Biochemist: The target is a molybdopterin oxidoreductase from Actinomycetota.

Target sequence: MHLAHYLGLLHRSQNDLADAFRAVRLGHPREPDLYGVCERLAAQCRDQARRLEPFLRRYGPSAPEEPERMHGTLFSGARRGALGLLRDLHDLYLLATECEVSWALIGHAAKGARDEELLDLVRHCGQETAVHLLWLRSRMRQAAPQALVVQAW

Starting minibinder: SALEYFERYLEISAQVIAIFDTEIAPAATEEKRRGFDRLMSDVFPDMYPLYLRRRAEERRLGLIP

Predicted starting complex, target first:
Amino acid sequence: MHLAHYLGLLHRSQNDLADAFRAVRLGHPREPDLYGVCERLAAQCRDQARRLEPFLRRYGPSAPEEPERMHGTLFSGARRGALGLLRDLHDLYLLATECEVSWALIGHAAKGARDEELLDLVRHCGQETAVHLLWLRSRMRQAAPQALVVQAW
Amino acid sequence: SALEYFERYLEISAQVIAIFDTEIAPAATEEKRRGFDRLMSDVFPDMYPLYLRRRAEERRLGLIP
Repeated sequence: MHLAHYLGLLHRSQNDLADAFRAVRLGHPREPDLYGVCERLAAQCRDQARRLEPFLRRYGPSAPEEPERMHGTLFSGARRGALGLLRDLHDLYLLATECEVSWALIGHAAKGARDEELLDLVRHCGQETAVHLLWLRSRMRQAAPQALVVQAW
Repeated sequence: SALEYFERYLEISAQVIAIFDTEIAPAATEEKRRGFDRLMSDVFPDMYPLYLRRRAEERRLGLIP
């Protein structure tokens, strides 16, 4: 069933996003707010991936046959400096947007399958992911003047 | 220095909160706004609840919606 494959992709994407949040936290130690926020968001991403696992089993074992990523290389490591921070936040935003879209699509599939347990998970995880995007949008705007105007050479 | 780090922490936090409240929150649903407030309260448990009290008082006085 293609739903099981899509759940597997989202499971991988949430773990990749958790890893990316933690990498950005570690790579920007001079940004004191990132320590707490990125760790909290990474923990939420991992919790979402864990909560998906019963549904991967419910809809069948198709992940081993098609572990194909929706896109190639994901976040590969933190950059440096003020522009590097802005670029890393932008990459986190794109990764989180991919997750938000996937949760929305799985929500429509859950309605079609009449799976109330999956729909409840989608509502919870979709709301958390939406909040990730709100923080990322706010934080990118905060970081933009230093990165784009005040050249940190 | 530790003082510069703490001052930067406060400055960044205040700027992020102000940007959210003025530029992003007006277009967000109430559920999403509450989720943002919950996240920030969880991560910044000493500062963010005081900010929420100030925001509620400003709303009561008609300074914000």

Structural biologist: All structures and binding effects here are model predictions, not experimental findings.

Biochemist: How is the bound state affected by changing the binder's I to S at position 12, Q to M at 15 and I to M at 24?

Structural biologist: It is predicted to be greatly destabilised. In the first helix, S12 keeps target D33 but no longer reaches R139, and M15 gives up a hydrogen bond to target Q142. M24 adds packing against target L134, apparently too little to compensate.

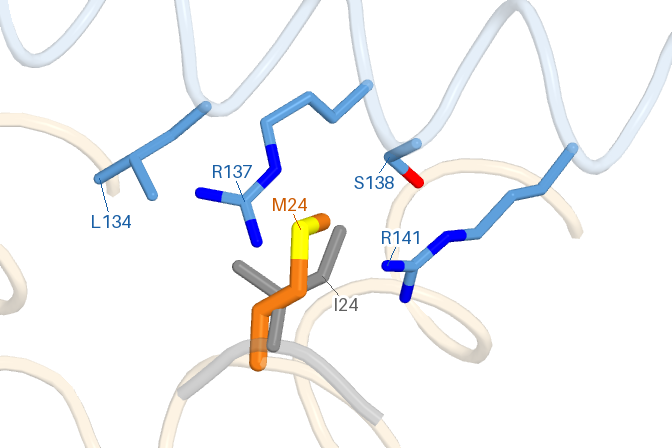
I to M at position 24 beside target L134, R137, S138 and R141, with the old side chain gray, the new one orange and target residues blue. Each close-up shows one of several predicted models, with close polar atoms joined by dashes; a bond that most other predictions lack is treated as absent in the text.

Biochemist: Would R to A at position 8, I to F at 12 and Q to F at 15 tighten or loosen the grip?

Structural biologist: Neither, the model suggests, though the binder sits differently. A8 loses arginine's contacts with target R30, E31 and P32. F12 leaves target D33 and R139 to graze R40, while F15 trades target Q142 for V37, V131 and W135. That hydrophobic packing may offset the losses. The starting design remains the incumbent.

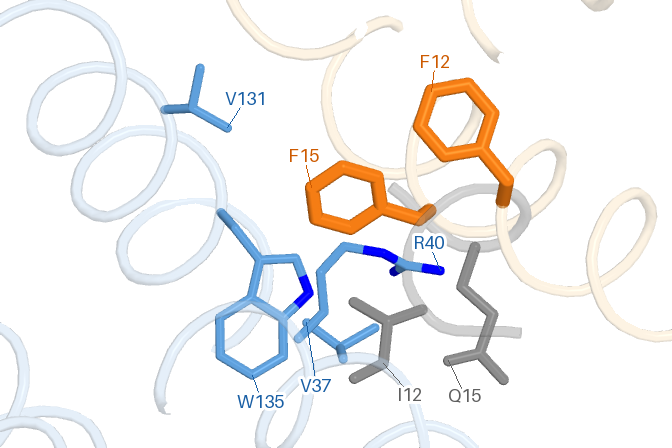
Q to F at position 15 and I to F at 12, overlaid near target V37, R40, V131 and W135.

Biochemist: Where does a design with R to V at position 8, E to V at 23 and K to I at 32 rank against the incumbent?

Structural biologist: Far below it in predicted binding. V8 retains only target P32, and the valines cannot form the old salt bridges to target E31 and R141. I32 still rests on target A130, so the missing charge pairs seem the likelier cause.

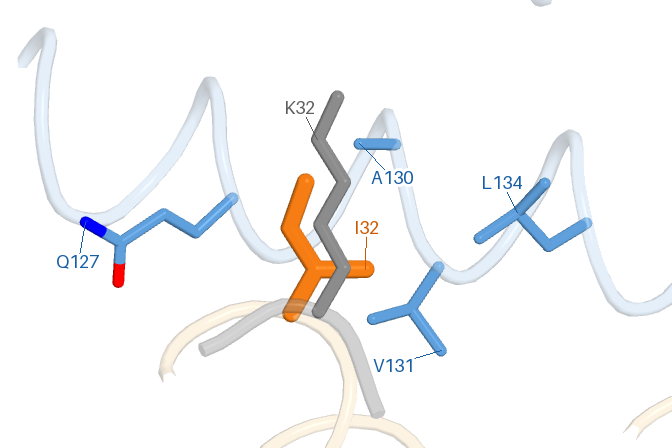
K to I at position 32, with target Q127, A130, V131 and L134.

Biochemist: What happens to the bound state with R to Y at position 8, V to I at 16 and M to S at 40?

Structural biologist: It is strongly destabilised in the model, and the binder cannot be placed reliably. Tyrosine lacks the charge that pairs R8 with target E31, and isoleucine adds bulk where V16 meets target R139 and Q142. Either might matter, whereas M40 only skims target W135 to begin with.

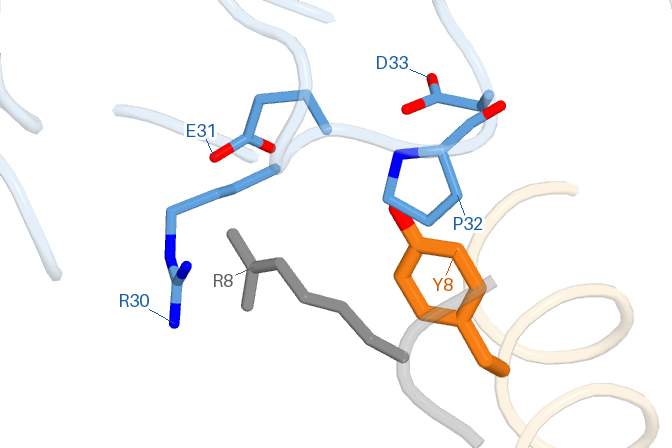
R to Y at position 8, overlaid on the incumbent's pose beside target R30, E31, P32 and D33.

Biochemist: How does the grip respond to R to Y at position 8, Q to I at 15 and V to W at 43?

Structural biologist: It is expected to loosen sharply, with no trustworthy arrangement emerging. The incumbent's V43 lies against target G36, V37 and R40, where tryptophan may be too large. The polar groups that bond to target E31 and Q142 also disappear.

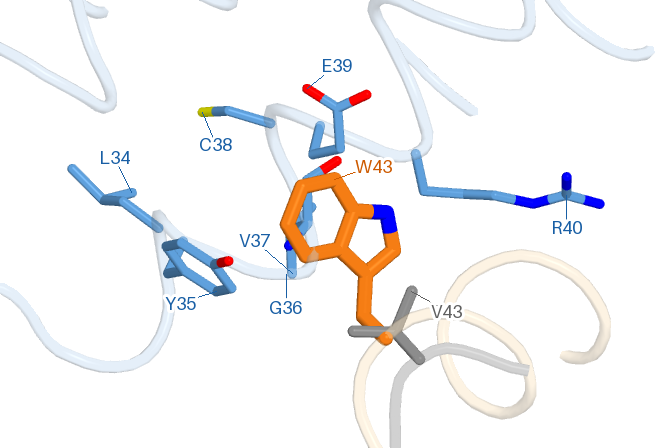
V to W at position 43, overlaid on the incumbent's pose near target G36, V37 and R40.

Biochemist: How would you rank Y to I at position 5, I to A at 12 and F to L at 20?

Structural biologist: Well below the incumbent for computed binding. Y5 normally covers target P32, I12 meets target D33 and R139, and F20 meets target L134. Shrinking them together plausibly removes needed packing, although the new geometry is uncertain.

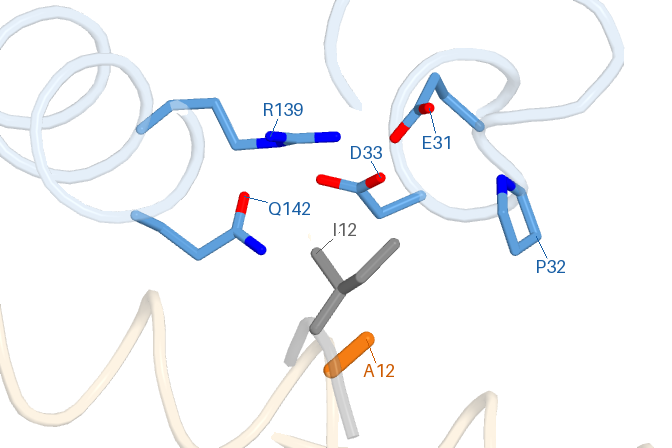
I to A at position 12, overlaid on the incumbent's pose near target D33 and R139.

Biochemist: What is the impact on the bound state of R to D at position 8, I to F at 12 and V to I at 43?

Structural biologist: A large predicted destabilisation. The binder repositions: D8 brushes target R141, F12 moves to target L134, and I43 meets target V37 and W135. In the original placement, aspartate would face the acidic target E31, so repulsion may contribute.

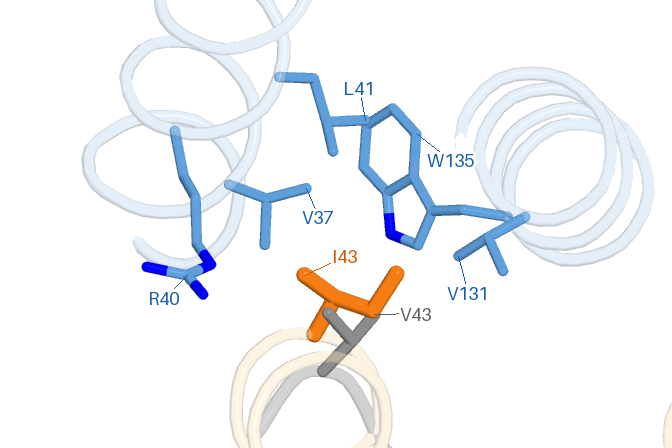
V to I at position 43, overlaid near target V37, R40, L41, V131 and W135.

Biochemist: Is the grip tighter or looser with V to T at position 16, T to R at 22 and S to A at 41?

Structural biologist: Tighter, by prediction, and this design becomes the incumbent. Where V16 leans on target R139 and Q142, T16 settles against target S138, and the binder backbone at 16 and 20 hydrogen-bonds to that serine. Positions 22 and 41 have no lasting target contact before or after. That points to threonine, valine-sized but more polar, without isolating its effect.

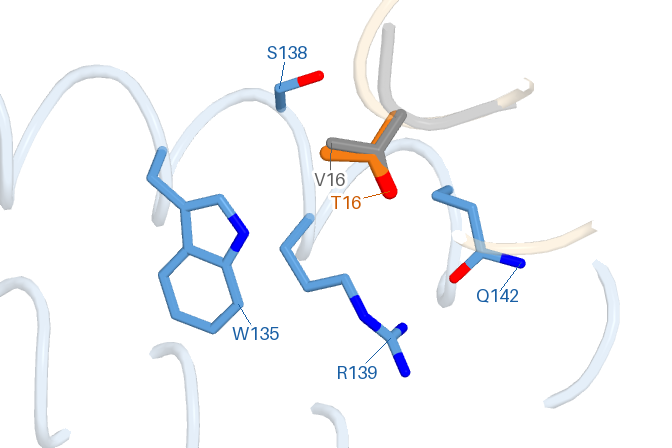
V to T at position 16, with target W135, S138, R139 and Q142.

Biochemist: Where do Y to Q at position 9, T to V at 16 and K to Q at 32 place the design?

Structural biologist: About level in modelled binding, so the incumbent stays. The hydrogen bonds to target S138 vanish, and Q9 loses target D33. However, V16 regains target R139 and Q142, and Q32 adds target L134, so other packing seems able to make up the difference.

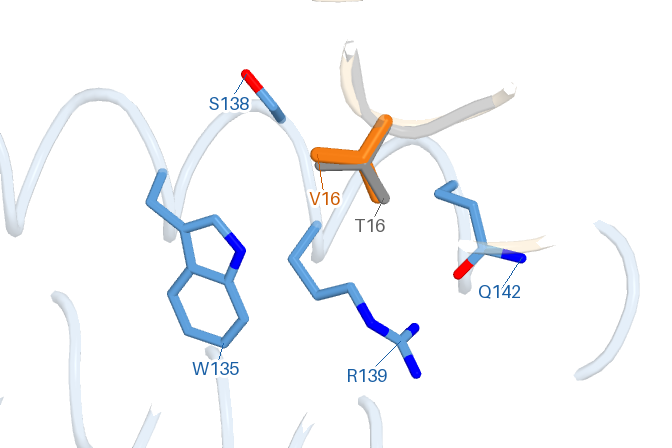
T to V at position 16, with target W135, S138, R139 and Q142.

Biochemist: How does the bound state fare with F to W at position 20, F to N at 36 and L to F at 39?

Structural biologist: It is predicted to be much less stable, with no dependable placement. The original residues cover a largely hydrophobic target patch including L41, V131, L134 and W135. Asparagine puts a polar group there, while the larger rings at 20 and 39 may not fit.

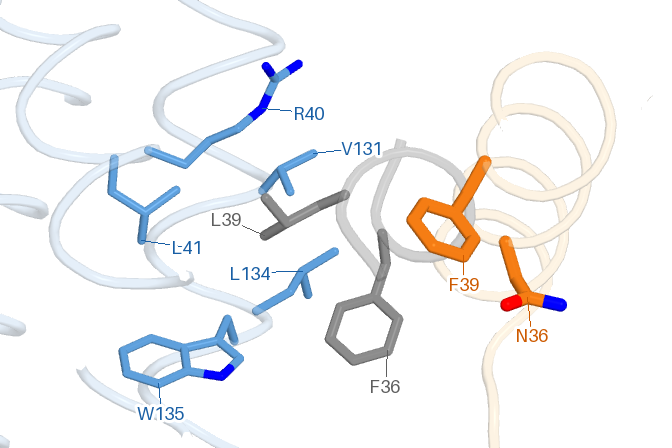
L to F at position 39 and F to N at 36, overlaid on the incumbent's pose near target R40, L41, V131, L134 and W135.

Biochemist: Would E to R at position 31, K to L at 32 and D to N at 42 tighten or loosen the hold?

Structural biologist: Loosen it considerably, says the model, which leaves the binder's position unresolved. Neutral asparagine cannot keep D42's salt bridge to target R40. Binder E31 and K32 normally meet target Q127 and A130, so disturbing that end of the second helix could also contribute.

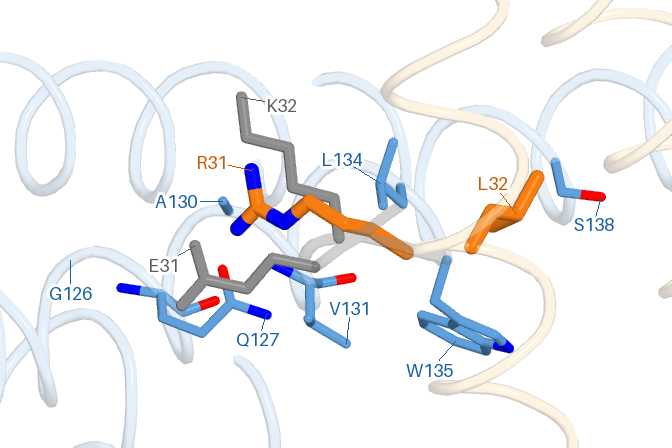
K to L at position 32 and E to R at 31, overlaid on the incumbent's pose near target Q127, A130 and L134.

Biochemist: How does a design with Y to F at position 5, R to T at 8 and T to S at 16 compare?

Structural biologist: Its predicted binding falls far below the incumbent's. S16 keeps the backbone hydrogen bond to target S138 and adds another to Q142. But F5 scarcely reaches target P32, and T8 releases the target's R30 to P32 loop, which probably outweighs that gain.

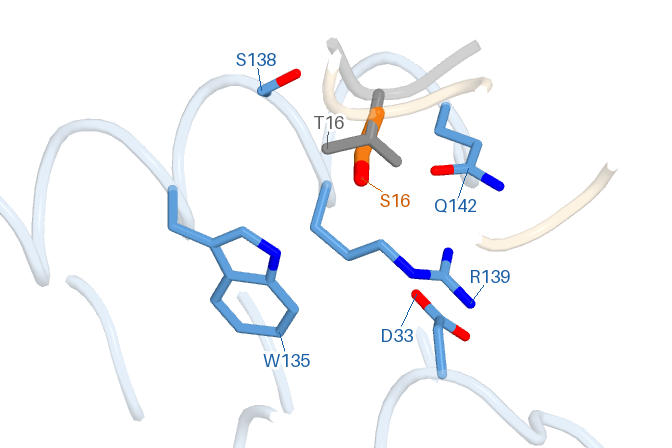
T to S at position 16, with target D33, W135, S138, R139 and Q142.

Biochemist: What do T to Y at position 16, F to W at 36 and M to V at 40 do to the bound state?

Structural biologist: They destabilise it heavily in the prediction, and the new contacts are uncertain. T16 fits closely against target S138, and F36 against target L134 and W135, with M40 at the fringe. Larger rings at 16 and 36 could hold the helices apart.

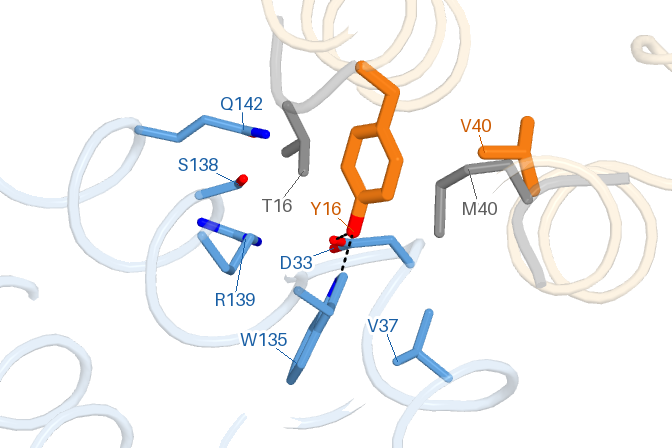
T to Y at position 16 and M to V at 40, near target V37, W135, S138 and R139.

Biochemist: And the grip with F to G at position 20, L to A at 39 and D to N at 42?

Structural biologist: Much looser, as modelled. The binder slips, leaving G20 hardly touching target L134. A39 makes only glancing contacts in place of leucine's packing against target R40, L41 and V131, and N42 loses the salt bridge to target R40. Lost hydrophobic bulk and lost charge probably both count.

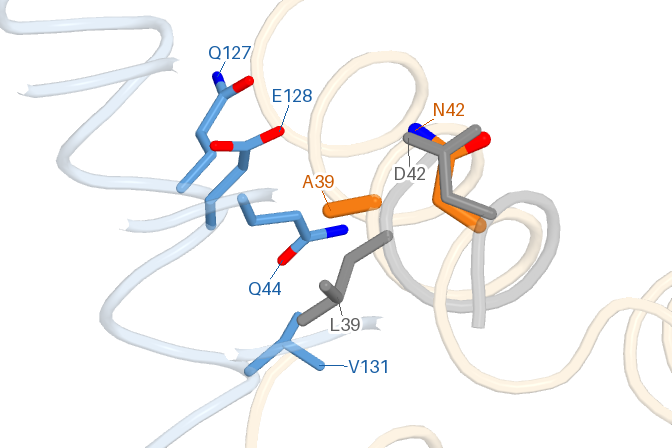
L to A at position 39 and D to N at 42, overlaid near target Q44, Q127, E128 and V131.

Biochemist: How should K to E at position 32, V to A at 43 and F to N at 44 be ranked?

Structural biologist: Above the incumbent in predicted binding, so these substitutions carry forward. E32 keeps target A130 and adds L134. A43 releases target R40 but keeps G36 and V37, while N44, in a loop, exchanges packing against target D33 and V37 for a hydrogen bond to D33's backbone. Binder L39 also gains target V37 and W135. Smaller side chains may let the second helix seat more closely, though no substitution can take sole credit.

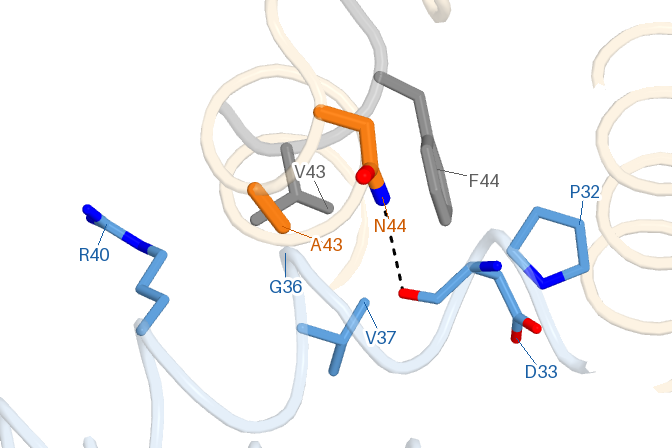
V to A at position 43 and F to N at 44, with target P32, D33, G36, V37 and R40.

Biochemist: How would you characterise the bound state after T to Y at position 16, L to V at 39 and A to Q at 43?

Structural biologist: Severely destabilised, according to the model, with no clear docking position. Tyrosine and glutamine may crowd target S138 and G36, where the incumbent has small residues. Valine may also fall short of leucine's reach between target V37 and W135.

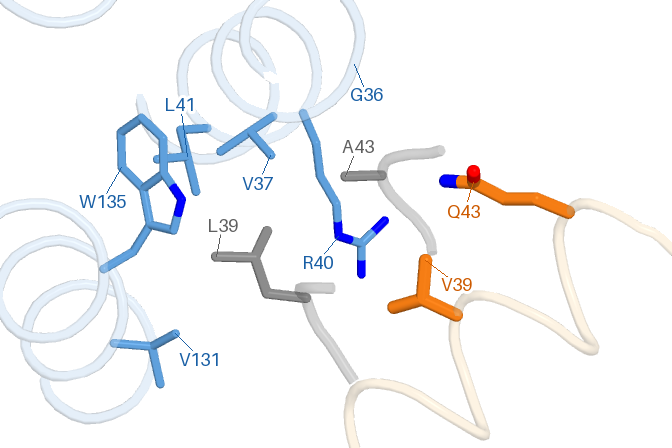
L to V at position 39 and A to Q at 43, overlaid on the incumbent's pose near target G36, V37, R40 and W135.

Biochemist: Do E to T at position 31, E to F at 32 and M to I at 47 tighten or loosen the grip?

Structural biologist: They are expected to loosen it greatly. T31 loses the hydrogen bond to target Q127, F32 swaps target L134 for Q127, and I47 loses a faint contact with target P32. The first helix's bonds to target S138 also disappear, suggesting that the disturbance spreads.

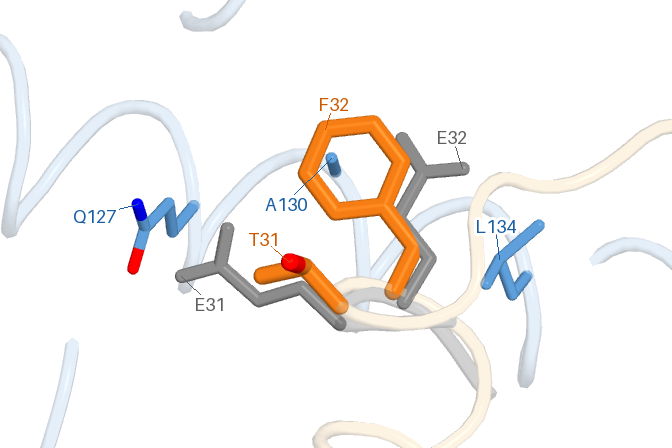
E to F at position 32 and E to T at 31, with target Q127, A130 and L134.

Biochemist: Where would you put I to T at position 19, L to W at 39 and A to I at 43?

Structural biologist: Far below the incumbent in computed binding. W39 gains a hydrogen bond to target Q44 but loses V37, I43 trades target G36 for R40, and T19 loses target Q142. The backbone bonds to target S138 go too, perhaps because the added bulk changes how the binder seats.

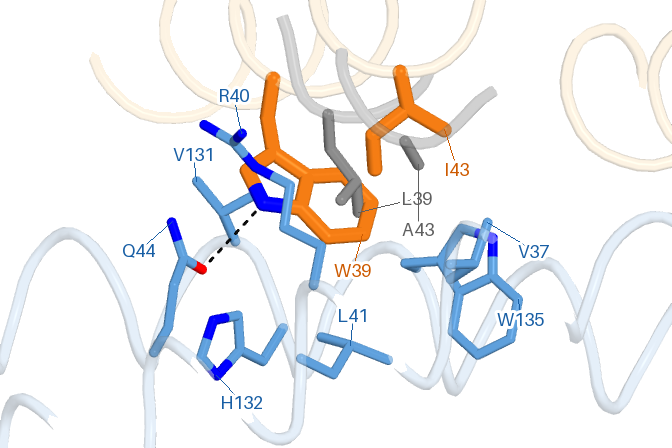
L to W at position 39 and A to I at 43, near target V37, R40, Q44, V131 and W135.

Biochemist: Which design is best overall?

Structural biologist: The one combining V to T at position 16, T to R at 22, K to E at 32, S to A at 41, V to A at 43 and F to N at 44. It is predicted to bind far better than the start, with a confidently modelled interface.

Its sequence: SALEYFERYLEISAQTIAIFDREIAPAATEEERRGFDRLMADANPDMYPLYLRRRAEERRLGLIP

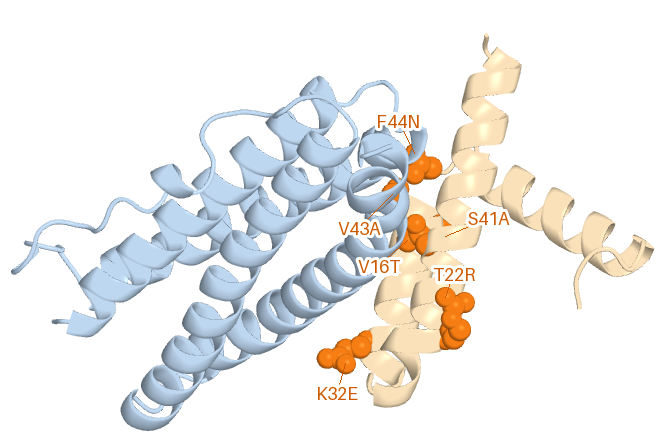
The final complex, with the target pale blue, the binder pale orange and side chains that differ from the start as orange spheres.

Biochemist: What does this target want from a binder?

Structural biologist: Because the substitutions come in groups, individual preferences are inferences. On the binder's first helix, the predictions favor Y5 and R8 against the target's R30 to P32 loop, hydrophobic residues at 12, 19, 20 and 24, and E23 opposite target R141. Position 16 suits a compact residue such as threonine beside target S138, though valine can serve.

On the second helix, they favor F36 and L39 over the patch around target W135, binder E31 bonding to target Q127, and D42 pairing with target R40. E32, a small residue at 43 and a hydrogen-bonding asparagine at 44 do well together.

The predictions argue against bulky residues at 16 or 43, resizing L39, stripping away hydrophobic packing, and giving up salt bridges without compensating contacts.